Mutations in a nanobody directed at RipB

The target was the NlpC/P60 domain of the Mycobacterium tuberculosis peptidoglycan endopeptidase RipB: RQAVEYVIRRAGSQMGVPYSWGGGSLQGPSKGVDSGANTVGFDCSGLVRYAFAGVGVLIPRFSGDQYNAGRHVPPAEAKRGDLIFYGPGGGQHVTLYLGNGQMLEASGSAGKVTVSPVRKAGMTPFVTRIIEY

The starting binder was a 124-residue nanobody: EVQLLESGGGEVQPGGSLRLSCAASGFTSGIDGMSWYRQAPGKQREWVSTILRDGETVYAESVKGRFTISRDNAKNTLYLQMSSLRAEDTAVYYCATLRPRSGPYRGVITPDYWGQGTLVTVKP

A model of the two together, with the target as the first chain:
């Protein structure tokens, strides 16, 4: 509820920040690794980890581990603040659900933190709820 | 088993400073970080700040810019430097060790062991 809305606000404060492979610290954007070594920004899992850290909730660094860090909820029951995952075991990508078919993500294809319509292709069978409300 | 002992609490005037310490002893392997929490009378315990094993820190918005978390690994001691104290900072302050959960919700870094607390009173 209030904690979840702060998580969303914290992630949303990073709109427009560049995508950076391996980027993102608990305090904000950071230099990534490999292809992201020269870019201060976030990768997908770094953004959501940063957001949850703002309320003292420390989720794992990698998206596949984040998939298992909370309760699995059918996508039809998704609520604001749920994490949406893509690829086998959630290992390819993670986003933050905003409700109304919208999600906040650090998008490699867009090159930045942005809001996108929820994509169905490649989505895991469940979303993950970290904070219950 | 880890044992945590907080110290440094006391009475202070608004705008004042205090430094809290948390001495850790016992088995400390597997600890991914440490945190400060606080609990004001009649309120739920709330998170204040965390420092992870790699040195990363994060602060609750209400204390950001006023409090600094640090640790001395050689002494197994966690610190909270508090400045610009306000009446709403009055609380019992607890330190906690952190470790990853296993089983359901695995990998989330959560409190494991808690200290007994040290009282901070900021006079009105």
């Amino acid at each position: 509820r209030q904690a979840v809305e702060y998580v969303i606000r914290r992630a949303g404060s990073q709109m427009g920040v560049p995508y950076s492979w391996g980027g993102g610290s608990l305090q904000g954007p950071s230099k990534g690794v490999d292809s992201g070594a020269n870019t201060v920004g976030f990768d997908c899992s770094g953004l959501v980890r940063y957001a949850f850290a703002g309320v003292g909730v420390l989720i794992p660094r990698f998206s596949g581990d984040q998939y298992n860090a909370g309760r699995h909820v059918p996508p039809a029951e998704a609520k604001r603040g749920d994490l949406i995952f893509y690829g086998p075991g959630g290992g390819q990508h993670v986003t933050l659900y905003l409700g109304n078919g919208q999600m906040l993500e650090a998008s490699g294809s867009a090159g930045k933190v942005t809001v996108s319509p929820v994509r169905k292709a490649g989505m895991t069978p469940f979303v993950t709820r970290i904070i219950e409300y | 088993e880890v044992q945590l002992l907080e110290s440094g609490g006391g009475e202070v005037q608004p705008g004042g400073s205090l430094r809290l310490s948390c001495a850790a002893s016992g088995f400390t392997s597997g600890i991914d970080g440490m945190s400060w929490y606080r609990q004001a009378p009649g309120k739920q315990r709330e998170w204040v700040s965390t420092i992870l094993r790699d040195g990363e820190t994060v602060y609750a918005e209400s204390v950001k810019g006023r409090f600094t978390i640090s640790r001395d690994n050689a002494k197994n001691t966690l610190y909270l430097q508090m400045s610009s104290l306000r009446a709403e900072d009055t609380a019992v302050y607890y330190c906690a060790t952190l470790r990853p959960r296993s089983g359901p919700y695995r990998g989330v870094i959560t409190p494991d062991y808690w200290g007994q607390g040290t009282l901070v009173t900021v006079k009105p």

The nanobody's CDR2 lay against the target loop from Ser25 to Gln27 and reached Arg49 and Ala53. From the framework, Trp47 covered target Gly54 to Gly56, and Glu61 hydrogen-bonded to target Tyr6. CDR3 ran past target Leu58 to the stretch from Asn68 to Arg71. Numbering is sequential along each chain and follows no antibody scheme.

All structures and binding outcomes here were predicted computationally, and none was measured. Each variant carried mutations in the nanobody and was compared with the best design up to that point, called the reference.

1. The first variant combined L52I, S102T and Y105R. Leu52 had rested on target Leu26 and Tyr105 on target Ala69, Gly70 and Arg71, while Ser102 had no regular partner. The variant was superior by the score and became the reference. Ile52 stayed on Leu26, and Arg105 traded the Arg71 contact for a hydrogen bond to the backbone of target Ile130. That bond may have helped offset the loss of a salt bridge between binder Glu56 and target Arg49, but no mutation was isolated.

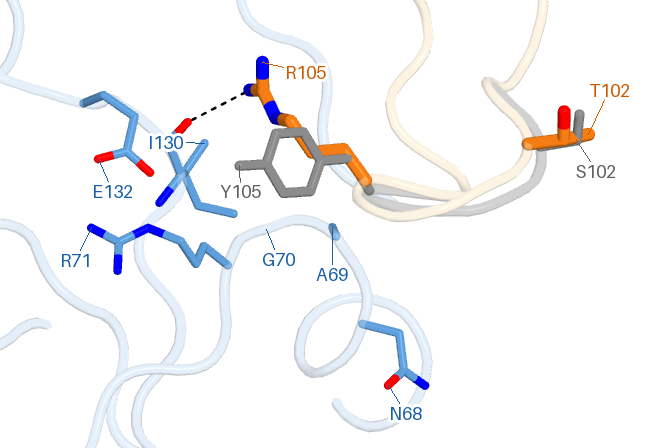
Y105R and S102T near target Asn68 to Arg71 and Ile130, with old side chains gray, new ones orange and target residues blue. In every panel, a dashed line is a polar contact in that particular model; the text counts only contacts that most of the models share.

2. P104V, R105N, V108S and I109R all fell in CDR3. Pro104 had made no lasting contact, but Arg105 had touched target Ala69, Gly70 and Ile130, Val108 had met Ala69, and Ile109 had lain on Leu58. Together they were predicted to impair binding severely. The nanobody could no longer be placed reliably, perhaps because two hydrophobic contact residues had become polar.

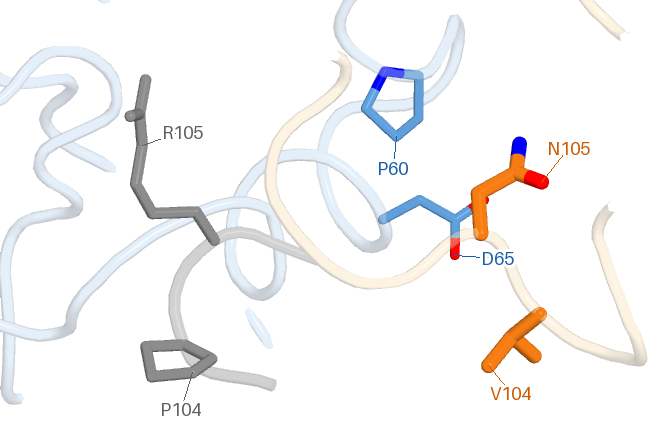
R105N and P104V near target Pro60 and Asp65, with the old binder superimposed on the new pose.

3. R53S shortened a CDR2 arginine that had no stable contact with the target. Predicted binding was essentially unchanged, and the reference stood. Serine found no partner either, suggesting that this side chain mattered little.

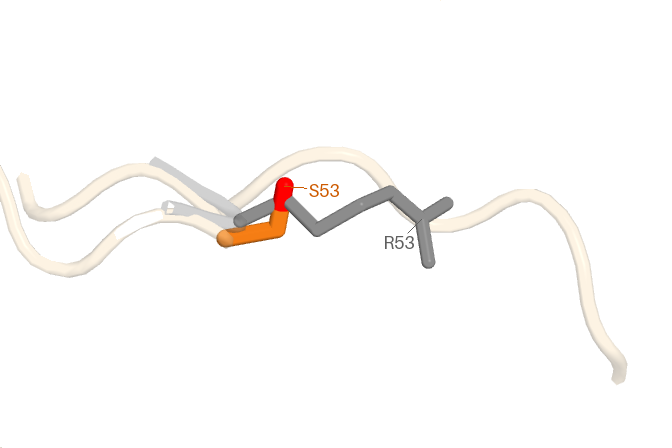
R53S, with no target residue near enough to draw.

4. R106S replaced an arginine that had leaned on target Asn68 and shared a main-chain hydrogen bond with it. By the score the variant was about level, and it was not kept. Ser106 only grazed target Pro60, Asn68 and Ala69, and binder Glu56 lost its bond to the target Leu26 backbone, so neither hydrogen bond seemed essential.

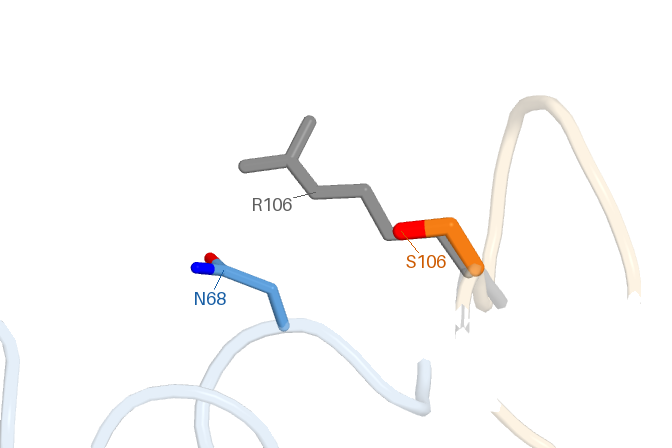
R106S beside target Asn68.

5. I52L, L98G and I109L came together. Ile52 had touched target Leu26, Leu98 had brushed target Leu58, and Ile109 had held Leu58 by packing and a main-chain hydrogen bond. The result was far inferior by the score. Both new leucines preserved their predecessors' contacts, whereas Gly98 had none, and small gains and losses appeared elsewhere. Glycine may have loosened the base of CDR3, though the contacts did not settle the cause.

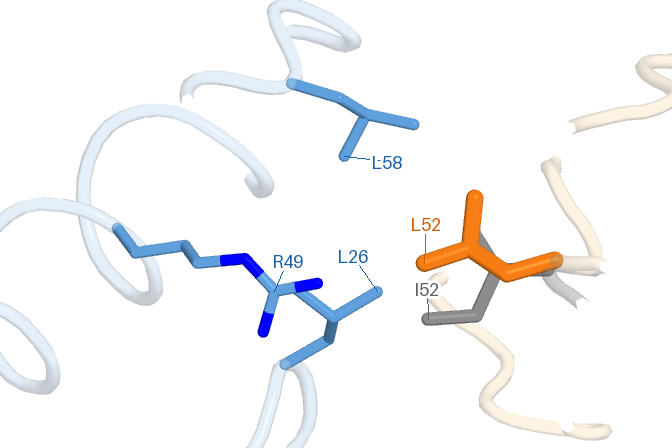
I52L with target Leu26, Arg49 and Leu58.

6. G107W put an indole where glycine had only skimmed target Leu58 and Pro60. It was predicted to impair binding greatly. Trp107 lay against target Pro60, Asp65 and Ala69 and bonded to the Asn68 backbone, but in CDR2, Glu56 and Thr57 each lost a hydrogen bond and Val58 left target Leu26. The added bulk probably shifted the nanobody, gaining contacts at one end of the site at the other's expense.

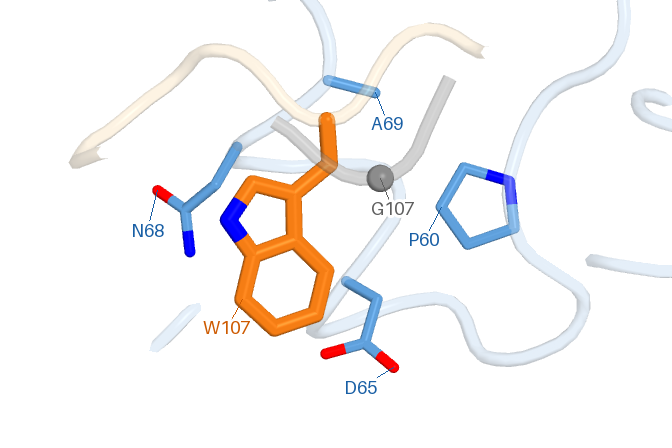
G107W among target Pro60, Asp65, Asn68 and Ala69.

7. The next variant carried R105S, I109Y and T110R. Arg105 had reached target Ala69, Gly70 and Ile130, Ile109 had held target Leu58, and Thr110 had no steady partner. It proved much inferior by the score. Ser105 made only glancing contacts, Tyr109 retained the Leu58 interactions, and Arg110 stayed free. The lost contacts at 105, a bulky ring at 109 or the new charge at 110 could each have contributed.

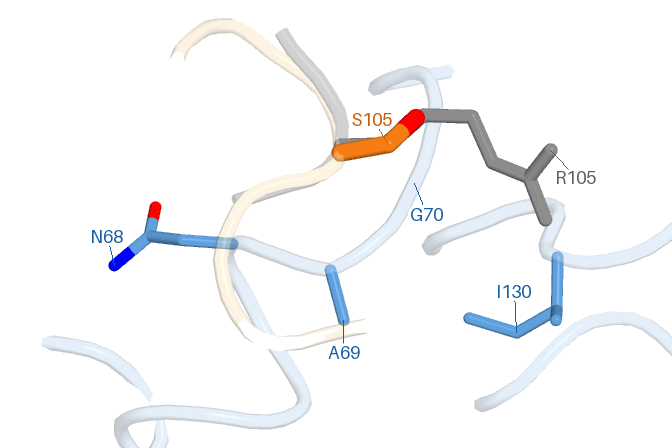
R105S near target Asn68, Ala69, Gly70 and Ile130.

8. I109R, on its own, replaced the isoleucine lying against target Leu58. Predicted binding was sharply impaired. Arg109 kept both the packing and the main-chain bond, and polar contacts elsewhere were both gained and lost. The likeliest explanation was the cost of partly burying a charged side chain against a leucine.

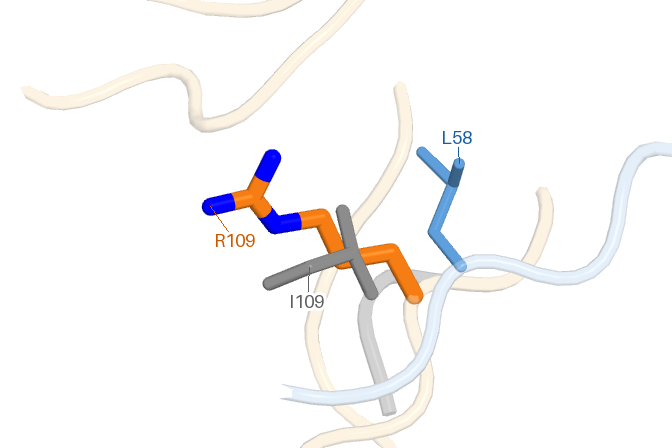
I109R beside target Leu58.

9. I52R, E56V, P104S and R105I spanned both contacting loops. Ile52 and Glu56 had shared target Leu26, with Glu56 also on Ser25; Pro104 had been free, and Arg105 had met target Ala69, Gly70 and Ile130. This set was far inferior by the score. No dependable pose emerged, possibly because CDR2 had gained a charge at a hydrophobic position and lost its glutamate.

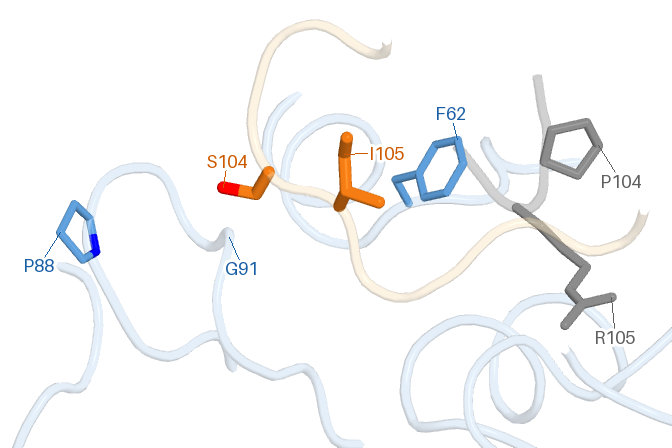
R105I and P104S near target Phe62, Pro88 and Gly91, with the old binder overlaid on the new pose.

10. E56W changed only the glutamate that had lain on target Ser25 and Leu26 and bonded to the Leu26 backbone. A large impairment of binding was predicted, and the nanobody's placement became uncertain. Tryptophan was probably too bulky for this spot, and it lacked a carboxylate to complement the nearby target Arg49.

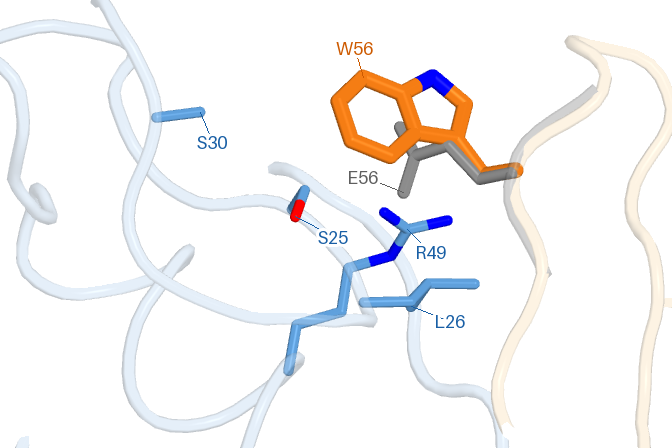
E56W with target Ser25, Leu26, Ser30 and Arg49.

11. I52L, T57N, L98Y and P104H were made together. Ile52 had touched target Leu26, Thr57 had bonded to target Gln27 through backbone and side chain, Leu98 had grazed target Leu58, and Pro104 had been unengaged. By the score, the variant was greatly inferior. Leu52 stayed on Leu26, Asn57 lost the backbone bond, Tyr98 pressed on Leu58, and His104 bonded to target Asp65. Binder Arg105 and Val108 lost their packing against target Ala69, so CDR3 may have rearranged unfavorably despite gaining main-chain bonds.

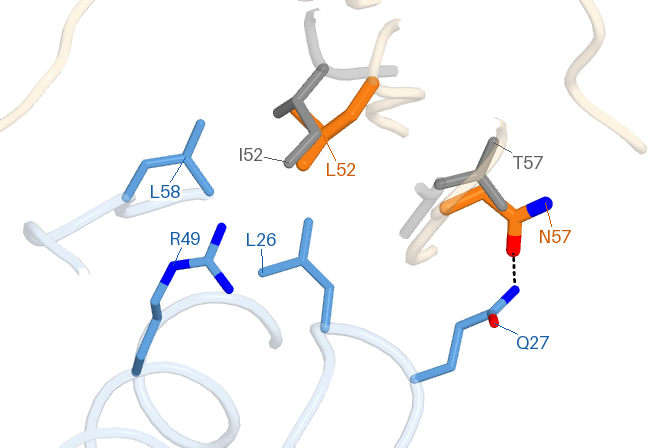
I52L and T57N with target Leu26, Gln27, Arg49 and Leu58.

12. T28I and G30S in CDR1 were joined by R53S and I109L. Of the old residues, only Ile109 had consistently touched the target, at Leu58. The combination was predicted to improve binding, and all four mutations entered the reference. Leu109 kept the packing and main-chain bond, while the other three still had no regular partner, so the contacts did not explain the gain.

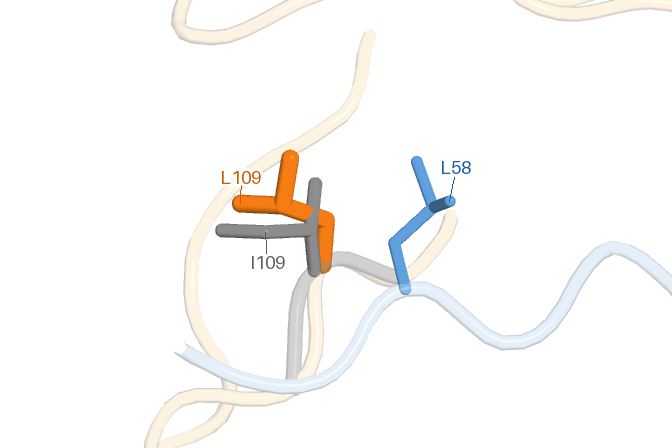
I109L beside target Leu58.

13. R105D reversed the charge of a residue that, in the new reference, had rested only on target Gly70. The variant was slightly superior by the score and was carried forward. Asp105 remained on Gly70, and binder Val108 gained a contact with target Ile59. An acid may have suited the neighboring target Arg71, although target Glu132 was also close, which made that reading tentative.

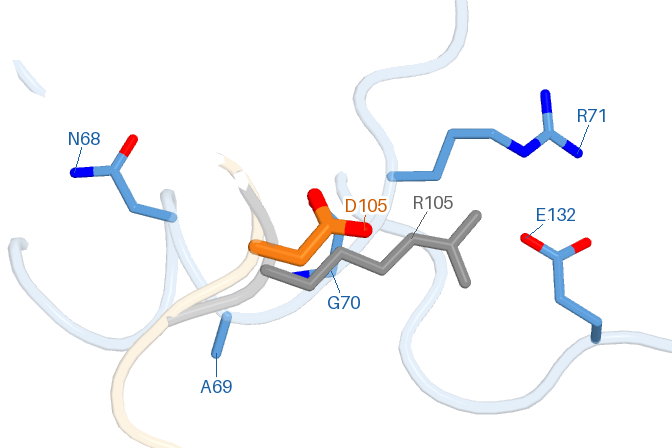
R105D near target Asn68 to Arg71 and Glu132.

14. I52F, P104A, D105S and V108S followed. Ile52 had lain on target Leu26, Pro104 had brushed target Asn68, Asp105 had met target Gly70, and Val108 had nestled against target Ile59 and Ala69. These mutations were predicted to impair binding heavily, and no trustworthy pose was found. Crowding at 52 and lost hydrophobic packing at 108 were both plausible causes.

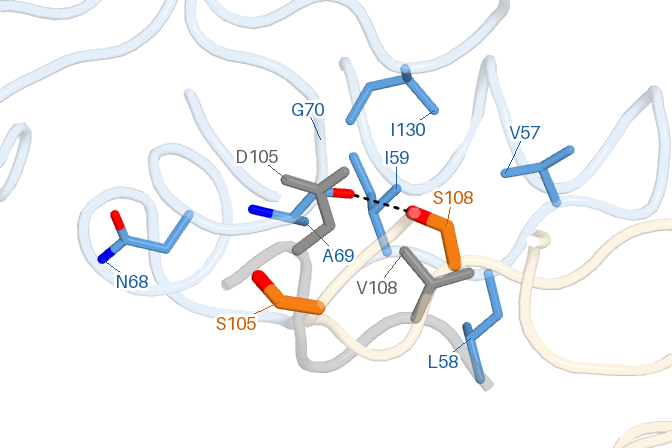
V108S and D105S near target Val57 to Ile59 and Asn68 to Gly70.

15. I52F, D105S, V108S and L109S replaced residues that had touched, respectively, target Leu26, Gly70, Ile59 with Ala69, and Leu58. The variant came out far inferior by the score, with no reliable placement. Serines at 108 and 109 probably stripped CDR3 of its hydrophobic face, though their effect could not be separated from the rest.

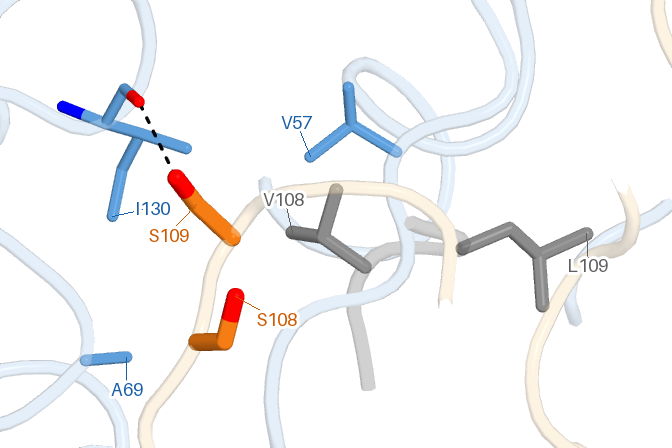
L109S and V108S near target Val57, Ala69 and Ile130, with the old binder superimposed on the new pose.

The best design was variant 13, which carried T28I, G30S, L52I, R53S, S102T, Y105D and I109L. It was far superior to the start by the score, and its interface was predicted with confidence.

Its sequence was: EVQLLESGGGEVQPGGSLRLSCAASGFISSIDGMSWYRQAPGKQREWVSTIISDGETVYAESVKGRFTISRDNAKNTLYLQMSSLRAEDTAVYYCATLRPRTGPDRGVLTPDYWGQGTLVTVKP

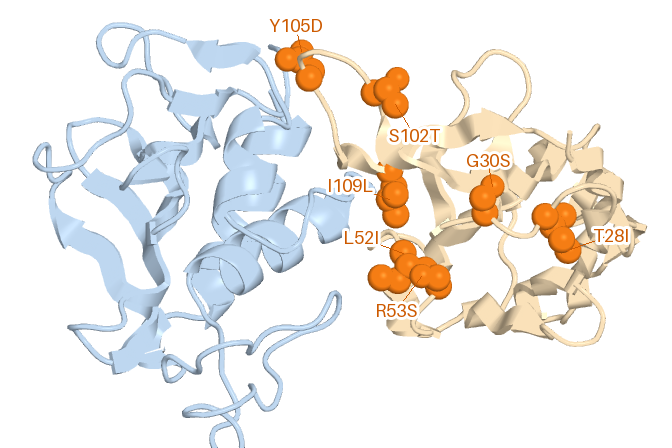
The final complex, with the target pale blue, the binder pale orange and side chains that differ from the start as orange spheres.

For this target, the predictions favored medium-sized aliphatic side chains against its hydrophobic residues: binder Ile52 on target Leu26, Val108 on target Ile59 and Ala69, and leucine or isoleucine at 109 on target Leu58, backed by a main-chain hydrogen bond. The evidence at 52 and 108 came only from combined mutations. In CDR2, the favored design kept Glu56 between target Leu26 and Arg49, and Thr57 bonded to target Gln27. Binder Trp47, Val58 and Glu61 also carried contacts but were never varied. Serine was tolerated at binder positions 53 and 106, and aspartate was slightly preferred to arginine at 105. The predictions argued against tryptophan at 56 or 107 and arginine at 109, and less directly against serine at 108 or replacing Leu98. Extra CDR3 contacts were not favored when they came at the expense of existing ones.